Researcher: The binder covers a mostly helical surface of a J domain-containing protein from Nitrospina, where aromatic and aliphatic side chains lie among charged and polar ones.

The target sequence is: MFDKLFDWMKKNEPSKEAPPETAELTPEAKQALIKNWYATLGVPEGSDLGTCRRAWKQLLAKYHKDLISEDDDAQQEASRMTQRINEAYRGLQDELF

The starting design, a 63-residue minibinder, is: PSISKRKKIRKRILIPILKRQLEKEYKIFQKRLEKKGLSKEKRKRKEKNFKNYIKVKAYIFLD

Predicted complex (target, then binder):
């Protein structure tokens, strides 16, 4: 179980199983996604990658333990938020950096 | 000698240590999951969330 999971860790890459496909969007739709990704991370539009990465890590740490919470509602919220912030960080990485 | 090369070597040393720690947590998680008697669907959801938990913990530890 853990062997395949740990292989990606050797590359030091943020993990998302399926990347969002944004290459075929209009420029206006892509800009709206980018704006939403910055907002999701809670950073100003145009923030550099280091700023985005620090915000992303803070959000991961905020929800981290709730992923195994005994409170099912807290666990589901942490799962939803982790997916959302990972998509935002990866989207900014792929499109701008 | 680059900063990237030193970080790569550090990760090669730390990954086995982290793997052993997470395997212990997984065994505890599995025992608790079996005691709860959850439906197949809810058990799959709990396993997915544990997988996400270890990914996040690993990233924090190795960064």
């Amino acid at each position: 179980m853990f062997d395949k999971l740990f292989d990606w860790m050797k590359k030091n890459e943020p993990s998302k199983e399926a990347p969002p496909e944004t290459a075929e969007l209009t420029p206006e739709a892509k800009q709206a996604l980018i704006k939403n990704w910055y907002a999701t991370l809670g950073v100003p539009e145009g923030s550099d990658l280091g700023t985005c990465r620090r915000a992303w890590k803070q959000l991961l740490a905020k929800y981290h333990k709730d992923l195994i919470s005994e409170d099912d509602d807290a666990q589901q919220e942490a799962s939803r938020m982790t997916q959302r912030i990972n998509e935002a960080y990866r989207g900014l990485q792929d499109e701008l950096f | 000698p680059s900063i990237s090369k030193r970080k790569k070597i550090r990760k090669r040393i730390l990954i086995p240590i982290l793997k052993r720690q997470l395997e212990k947590e997984y065994k505890i998680f599995q025992k608790r999951l079996e005691k709860k008697g959850l439906s197949k669907e809810k058990r799959k959801r709990k396993e997915k969330n544990f997988k996400n938990y270890i990914k996040v913990k690993a990233y924090i530890f190795l960064d």

How does it sit?

Modeller: Its first helix lies against the target's Phe2 and Phe6, while its second also reaches the target's His64, Leu67 and Ile68. Every structure and effect on binding here comes from computation, not experiment. Each candidate is compared with the parent sequence, meaning the best design so far.

Researcher: Take binder lysine 55 to glutamine, in the second helix. The lysine touches the target's Leu5 and Trp8 and forms a salt bridge with its Glu17.

Modeller: Predicted affinity is essentially unchanged, so the parent sequence stays. Gln55 keeps only the Trp8 contact, which suggests the salt bridge contributes little.

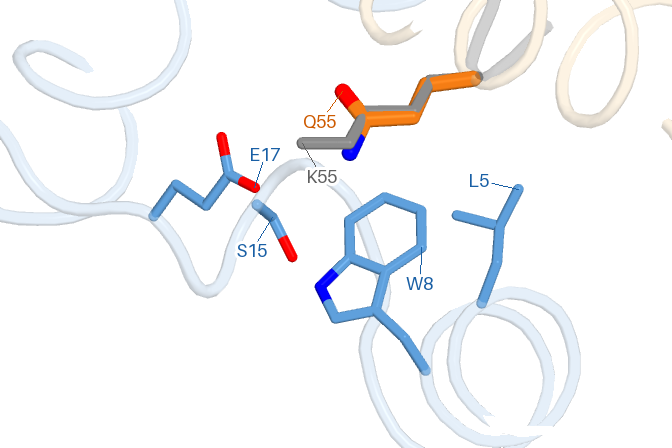
Lysine 55 to glutamine near Leu5, Trp8 and Glu17, with the old side chain gray, the new one orange and target residues blue. Only one of the repeated predictions is pictured each time, with dashes for its possible hydrogen bonds; the text follows the consensus of the predictions, so the two can differ.

Researcher: What about isoleucine 60 to leucine? Late in the binder's second helix, the isoleucine rests on the target's Ala61.

Modeller: Predicted affinity increases, and this becomes the parent sequence. The leucine touches the target's His64 as well as Ala61. It branches farther from the backbone than isoleucine and suits helices better, so it probably settles more easily against this surface.

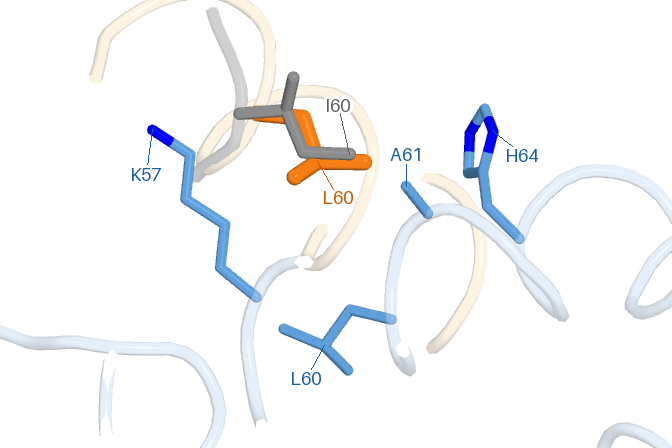
Isoleucine 60 to leucine, with the target's Lys57, Leu60, Ala61 and His64.

Researcher: Now lysine 7 to arginine with asparagine 52 to leucine. Lys7, in the first helix, lies near the target's similarly charged Arg53. Asn52, in the second, grazes the target's Leu67.

Modeller: The pair is expected to enhance affinity, and both changes are carried forward. Arg7 has no steady contact in this model, while Leu52 lies against the target's Leu67 and Thr82. Covering those side chains with a hydrophobic group is a plausible cause, though neither change is tested alone.

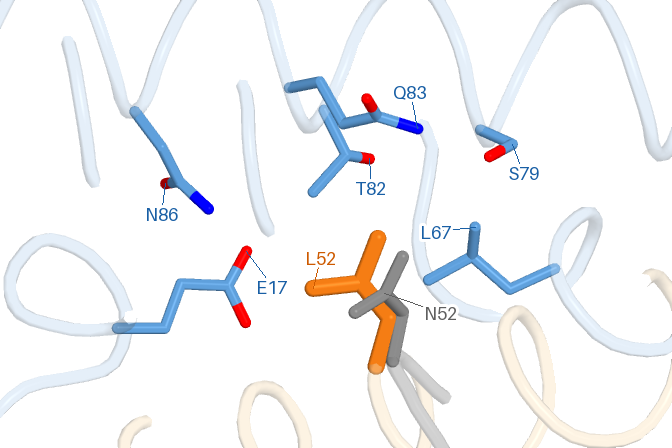
Asparagine 52 to leucine, with target residues including Leu67 and Thr82.

Researcher: Suppose we combine lysine 51 to aspartate and lysine 55 to glutamate. Binder Lys51 touches the target's Leu5, and Lys55 meets its Trp8 and Glu17.

Modeller: Predicted binding is about the same, and neither change is kept. Asp51 loses steady contact, while Glu55 stays on Trp8 without the salt bridge. Apparently this stretch tolerates charge reversal.

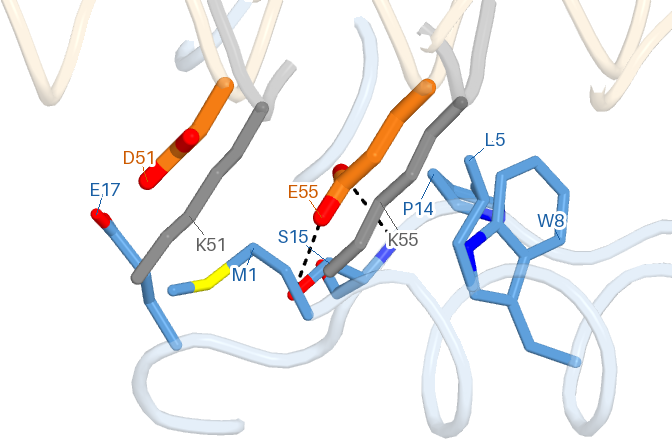
Lysine 51 to aspartate and lysine 55 to glutamate, near the target's Leu5, Trp8 and Glu17.

Researcher: And lysine 19 to arginine? This first-helix lysine pairs with the target's Asp3 and leans on its Phe6.

Modeller: It is an equivalent predicted binder, so the parent sequence stands. Arginine preserves both interactions, as another long, positive side chain might.

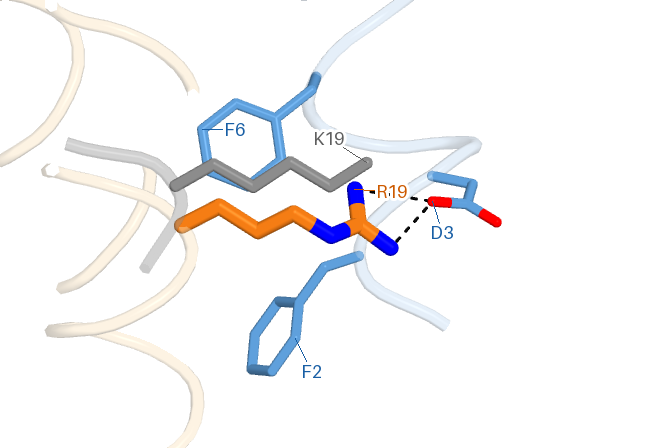
Lysine 19 to arginine, beside the target's Phe2, Asp3 and Phe6.

Researcher: How does lysine 51 to arginine fare, where the lysine touches the target's Leu5?

Modeller: Predicted affinity holds steady, and we keep the lysine. Arg51 also touches Leu5. Elsewhere, binder Lys19 loses its salt bridge to the target's Asp3, at no evident cost.

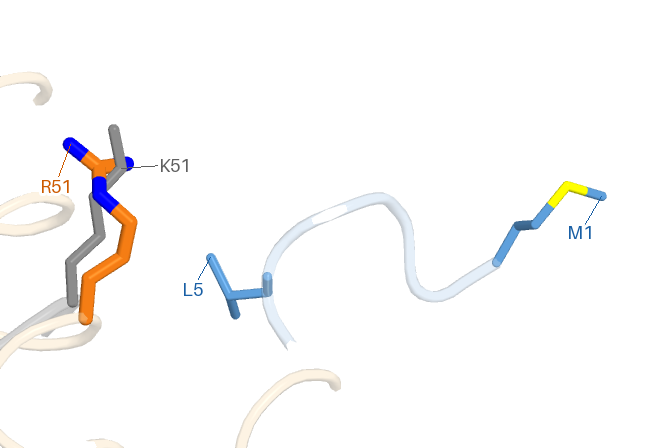
Lysine 51 to arginine, near the target's Met1 and Leu5.

Researcher: Consider lysine 48 to phenylalanine with lysine 57 to isoleucine, both in the second helix. Lys48 brushes the target's Gln83, and binder Lys57 rests on its His64.

Modeller: Predicted binding is stronger, making this the new parent sequence. Phe48 lies against Gln83, whereas Ile57 only skims His64. Binder Arg32 also gains a hydrogen bond to the backbone of the target's Ile68. The ring may help by offering Gln83 a broad, flat surface, but the two changes share the credit.

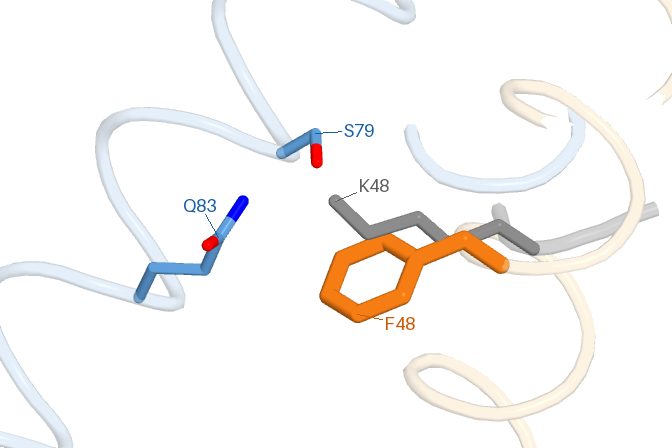
Lysine 48 to phenylalanine, with the target's Ser79 and Gln83.

Researcher: What follows from lysine 19 to glutamine plus leucine 52 to phenylalanine? Lys19 now contacts the target's Phe2, Asp3 and Phe6, and Leu52 its Leu67 and Thr82.

Modeller: This candidate is a poorer predicted binder and is set aside. Gln19 retains only Phe6, while Phe52 keeps the leucine's partners. Lost contact at 19 or an awkwardly bulky ring at 52 could be responsible, although the Asp3 salt bridge seemed dispensable earlier.

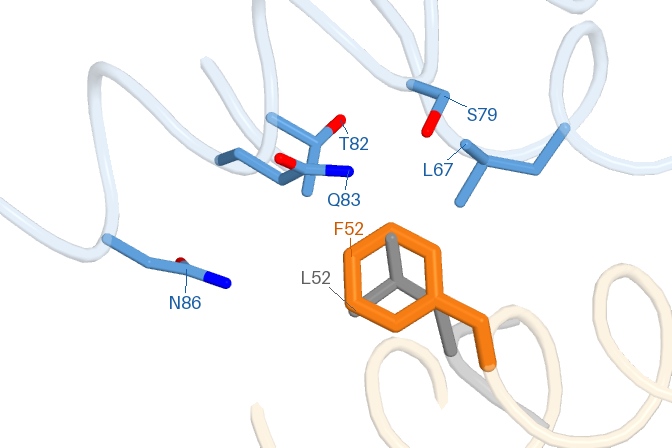
Leucine 52 to phenylalanine, with target residues including Leu67 and Thr82.

Researcher: Next is glutamate 25 to threonine with lysine 42 to glutamine. Glu25, in the first helix, just reaches the target's Ile68. Lys42, in the second, forms a salt bridge with its Asp72.

Modeller: No real difference in affinity is predicted, so neither is adopted. Thr25 remains marginal and Gln42 has no steady partner. Binder Lys46 still pairs with Asp72, perhaps making Lys42 redundant.

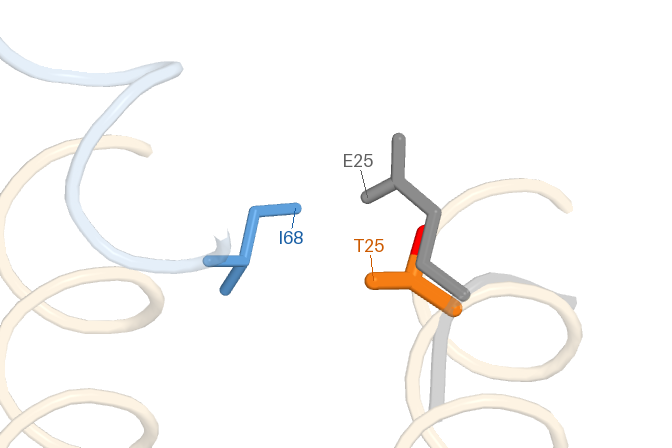
Glutamate 25 to threonine, near the target's Ile68.

Researcher: How about isoleucine 15 to leucine and aspartate 63 to glutamate? Ile15, in the first helix, contacts the target's Phe6 and Lys10. Asp63, at the binder's tail, forms a salt bridge and a backbone hydrogen bond with the target's Arg53.

Modeller: Predicted affinity decreases, so the parent sequence remains. The binder shifts, leaving Leu15 with a glancing contact on the target's Leu5 and Glu63 with a backbone hydrogen bond to its Lys57. Binder Leu22 and Tyr26 both come off the target's Phe2. That loosening of the first helix may explain the decline.

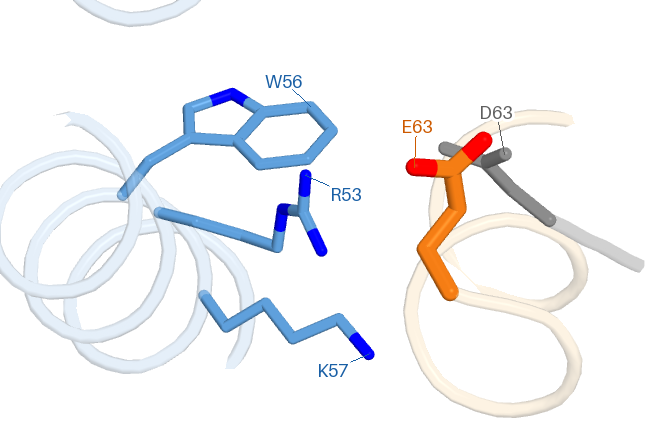
Aspartate 63 to glutamate, with the target's Arg53, Trp56 and Lys57.

Researcher: What of lysine 8 to alanine, at a first-helix position without steady target contact?

Modeller: The expected effect on affinity is negligible, and the change is not kept. Alanine makes no steady contact either, consistent with a position outside the interface.

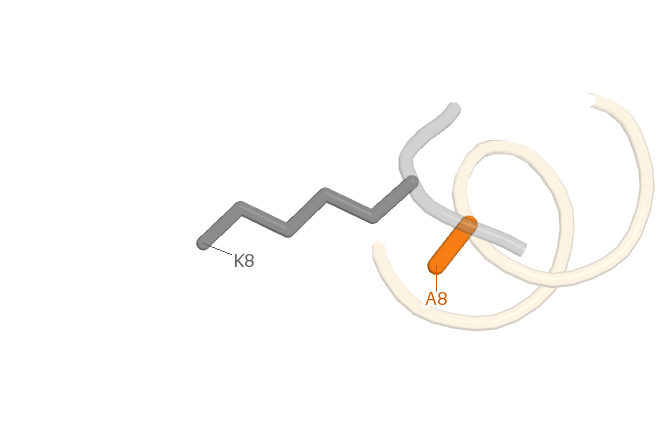
Lysine 8 to alanine, with no target residue close enough to draw.

Researcher: And isoleucine 57 to glycine, where the isoleucine skims the target's His64?

Modeller: Predicted binding stays level, and Ile57 remains. Gly57 forms a backbone hydrogen bond with His64. The isoleucine side chain thus looks dispensable, hinting that the earlier gain comes from Phe48 or from removing the lysine at 57.

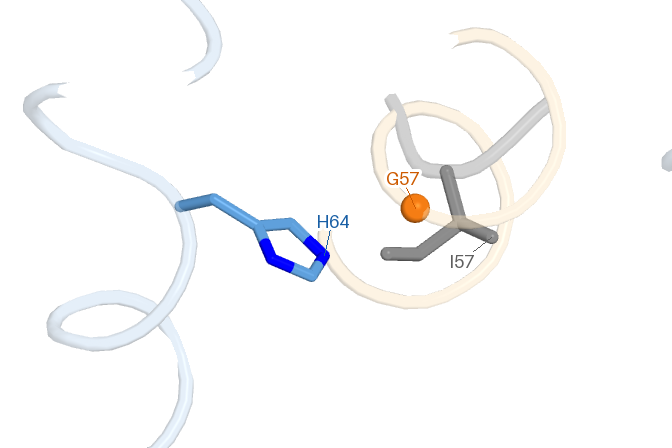
Isoleucine 57 to glycine, beside the target's His64.

Researcher: Take tyrosine 26 to valine with phenylalanine 50 to tryptophan. Tyr26, in the first helix, covers the target's Phe2 and Leu5. Phe50, in the second, sits on its Ile68.

Modeller: This candidate is expected to reduce affinity sharply, and it is dropped. Val26 loses Phe2 and hardly reaches Leu5, while Trp50 stays on Ile68. Valine is probably too small to replace the tyrosine ring, but tryptophan's extra bulk could also contribute.

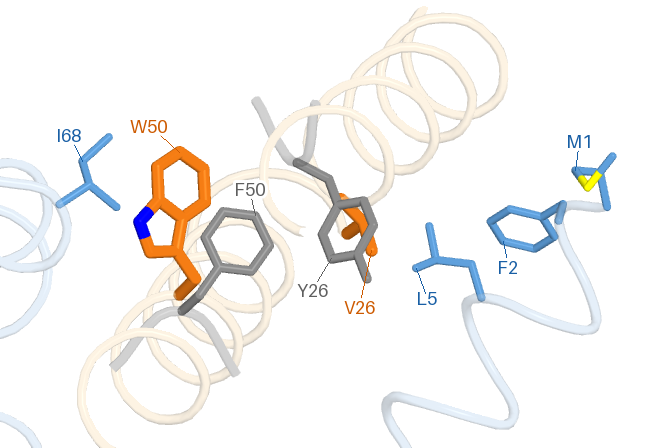
Tyrosine 26 to valine and phenylalanine 50 to tryptophan, with the target's Met1, Phe2, Leu5 and Ile68.

Researcher: What happens with phenylalanine 50 to valine alone, at that same contact with the target's Ile68?

Modeller: Predicted binding is far weaker, so Phe50 stays. Valine scarcely reaches Ile68, the binder shifts, and its Ile15 leaves the target's Phe6 and Lys10. The phenylalanine ring appears to help seat the whole binder.

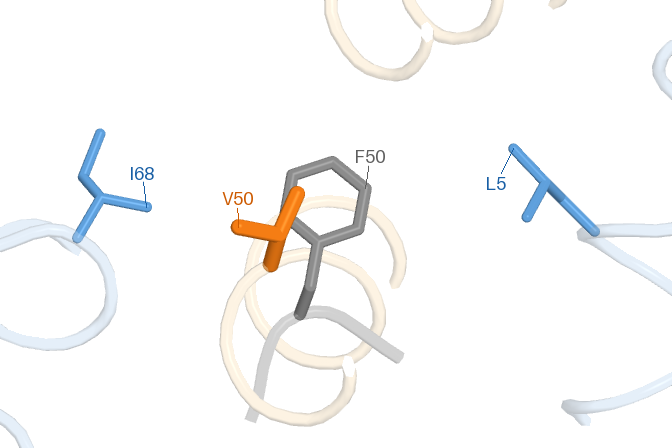
Phenylalanine 50 to valine, with the target's Leu5 and Ile68.

Researcher: Now lysine 46 to arginine with aspartate 63 to glutamate. Lys46, in the second helix, pairs with the target's Asp72, and Asp63 with its Arg53.

Modeller: Predicted affinity barely moves, and the parent sequence stands. Arg46 keeps the salt bridge, while Glu63 again trades Arg53 for a backbone hydrogen bond to the target's Lys57. Since glutamate is tolerated here, the earlier decline more likely reflects isoleucine 15 to leucine.

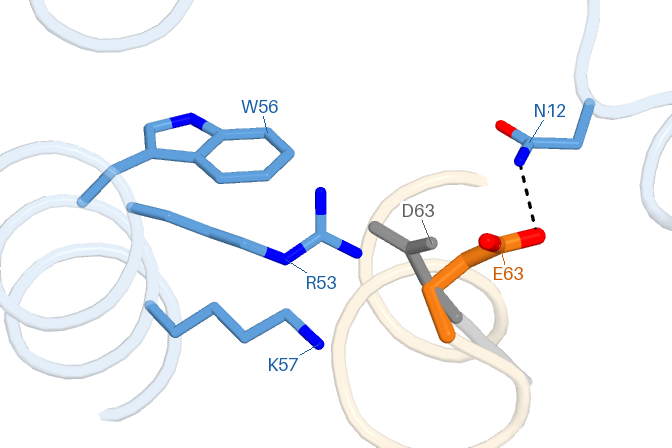
Aspartate 63 to glutamate, with target residues including Arg53 and Lys57.

Researcher: What about glutamate 23 to alanine and arginine 45 to isoleucine? Glu23, in the first helix, touches the target's Phe2. Arg45, in the second, touches its Gln76.

Modeller: The result is a comparable predicted binder, and neither change is retained. Ala23 still meets Phe2, so a short side chain seems sufficient. Ile45 loses Gln76, apparently a minor contact.

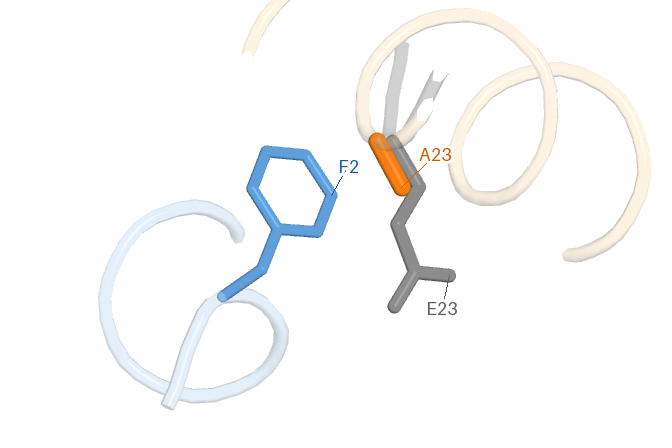
Glutamate 23 to alanine, next to the target's Phe2.

Researcher: Consider asparagine 49 to glutamate with leucine 60 to isoleucine. Asn49, in the second helix, hydrogen-bonds to the target's Gln75 and Ser79. Binder Leu60 contacts the target's Lys57, Leu60, Ala61 and His64.

Modeller: Predicted affinity decreases steeply, and both changes are discarded. Glu49 still bonds to Gln75 but merely touches Ser79, and Ile60 loses Lys57. Reversing the earlier gain at 60 probably costs something. Glutamate may add to that because, unlike asparagine, its side chain normally cannot donate a hydrogen bond.

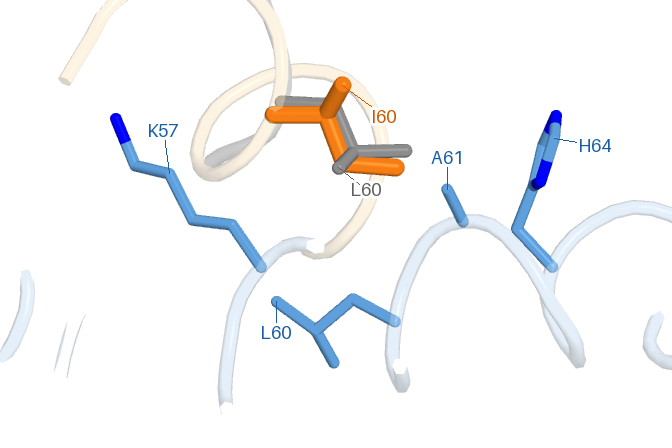
Leucine 60 to isoleucine, with the target's Lys57, Leu60, Ala61 and His64.

Researcher: Which design comes out best overall?

Modeller: The one carrying lysine 7 to arginine, lysine 48 to phenylalanine, asparagine 52 to leucine, lysine 57 to isoleucine and isoleucine 60 to leucine. It is a far better predicted binder than the start, with a confidently modelled interface.

Its sequence is: PSISKRRKIRKRILIPILKRQLEKEYKIFQKRLEKKGLSKEKRKRKEFNFKLYIKVIAYLFLD

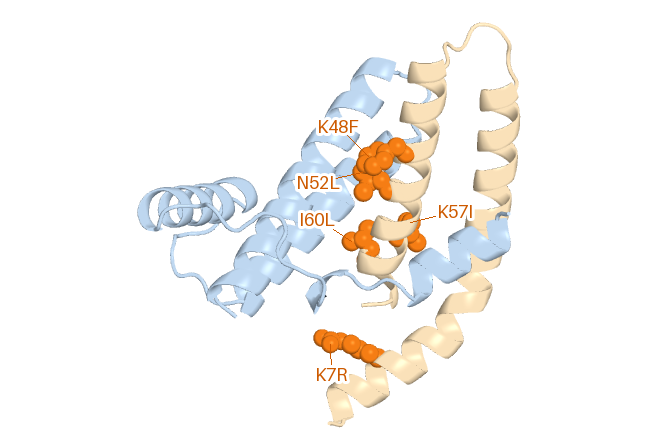
The final complex, with the target pale blue, the binder pale orange and side chains that differ from the start as orange spheres.

Researcher: So what does this target want from a binder?

Modeller: The predictions favor well-fitted hydrophobic side chains. The clearest cases are binder Phe50 on the target's Ile68 and binder Leu60 against its Ala61 and His64. Paired changes also support Leu52 on the target's Leu67 and Thr82, Phe48 on its Gln83, Tyr26 on its Phe2 and Leu5, and Ile15 on its Phe6. With the same caution, they favor a long, positive side chain at 19 and a small amide at 49 for the target's Gln75 and Ser79.

Individual salt bridges from binder positions 42, 55 and 63 seem optional, and positions 8, 23, 25, 45, 51 and 57 look tolerant. The predictions argue against shrinking the aromatic side chains at 50 and probably 26, and against treating leucine and isoleucine as interchangeable where they meet the target.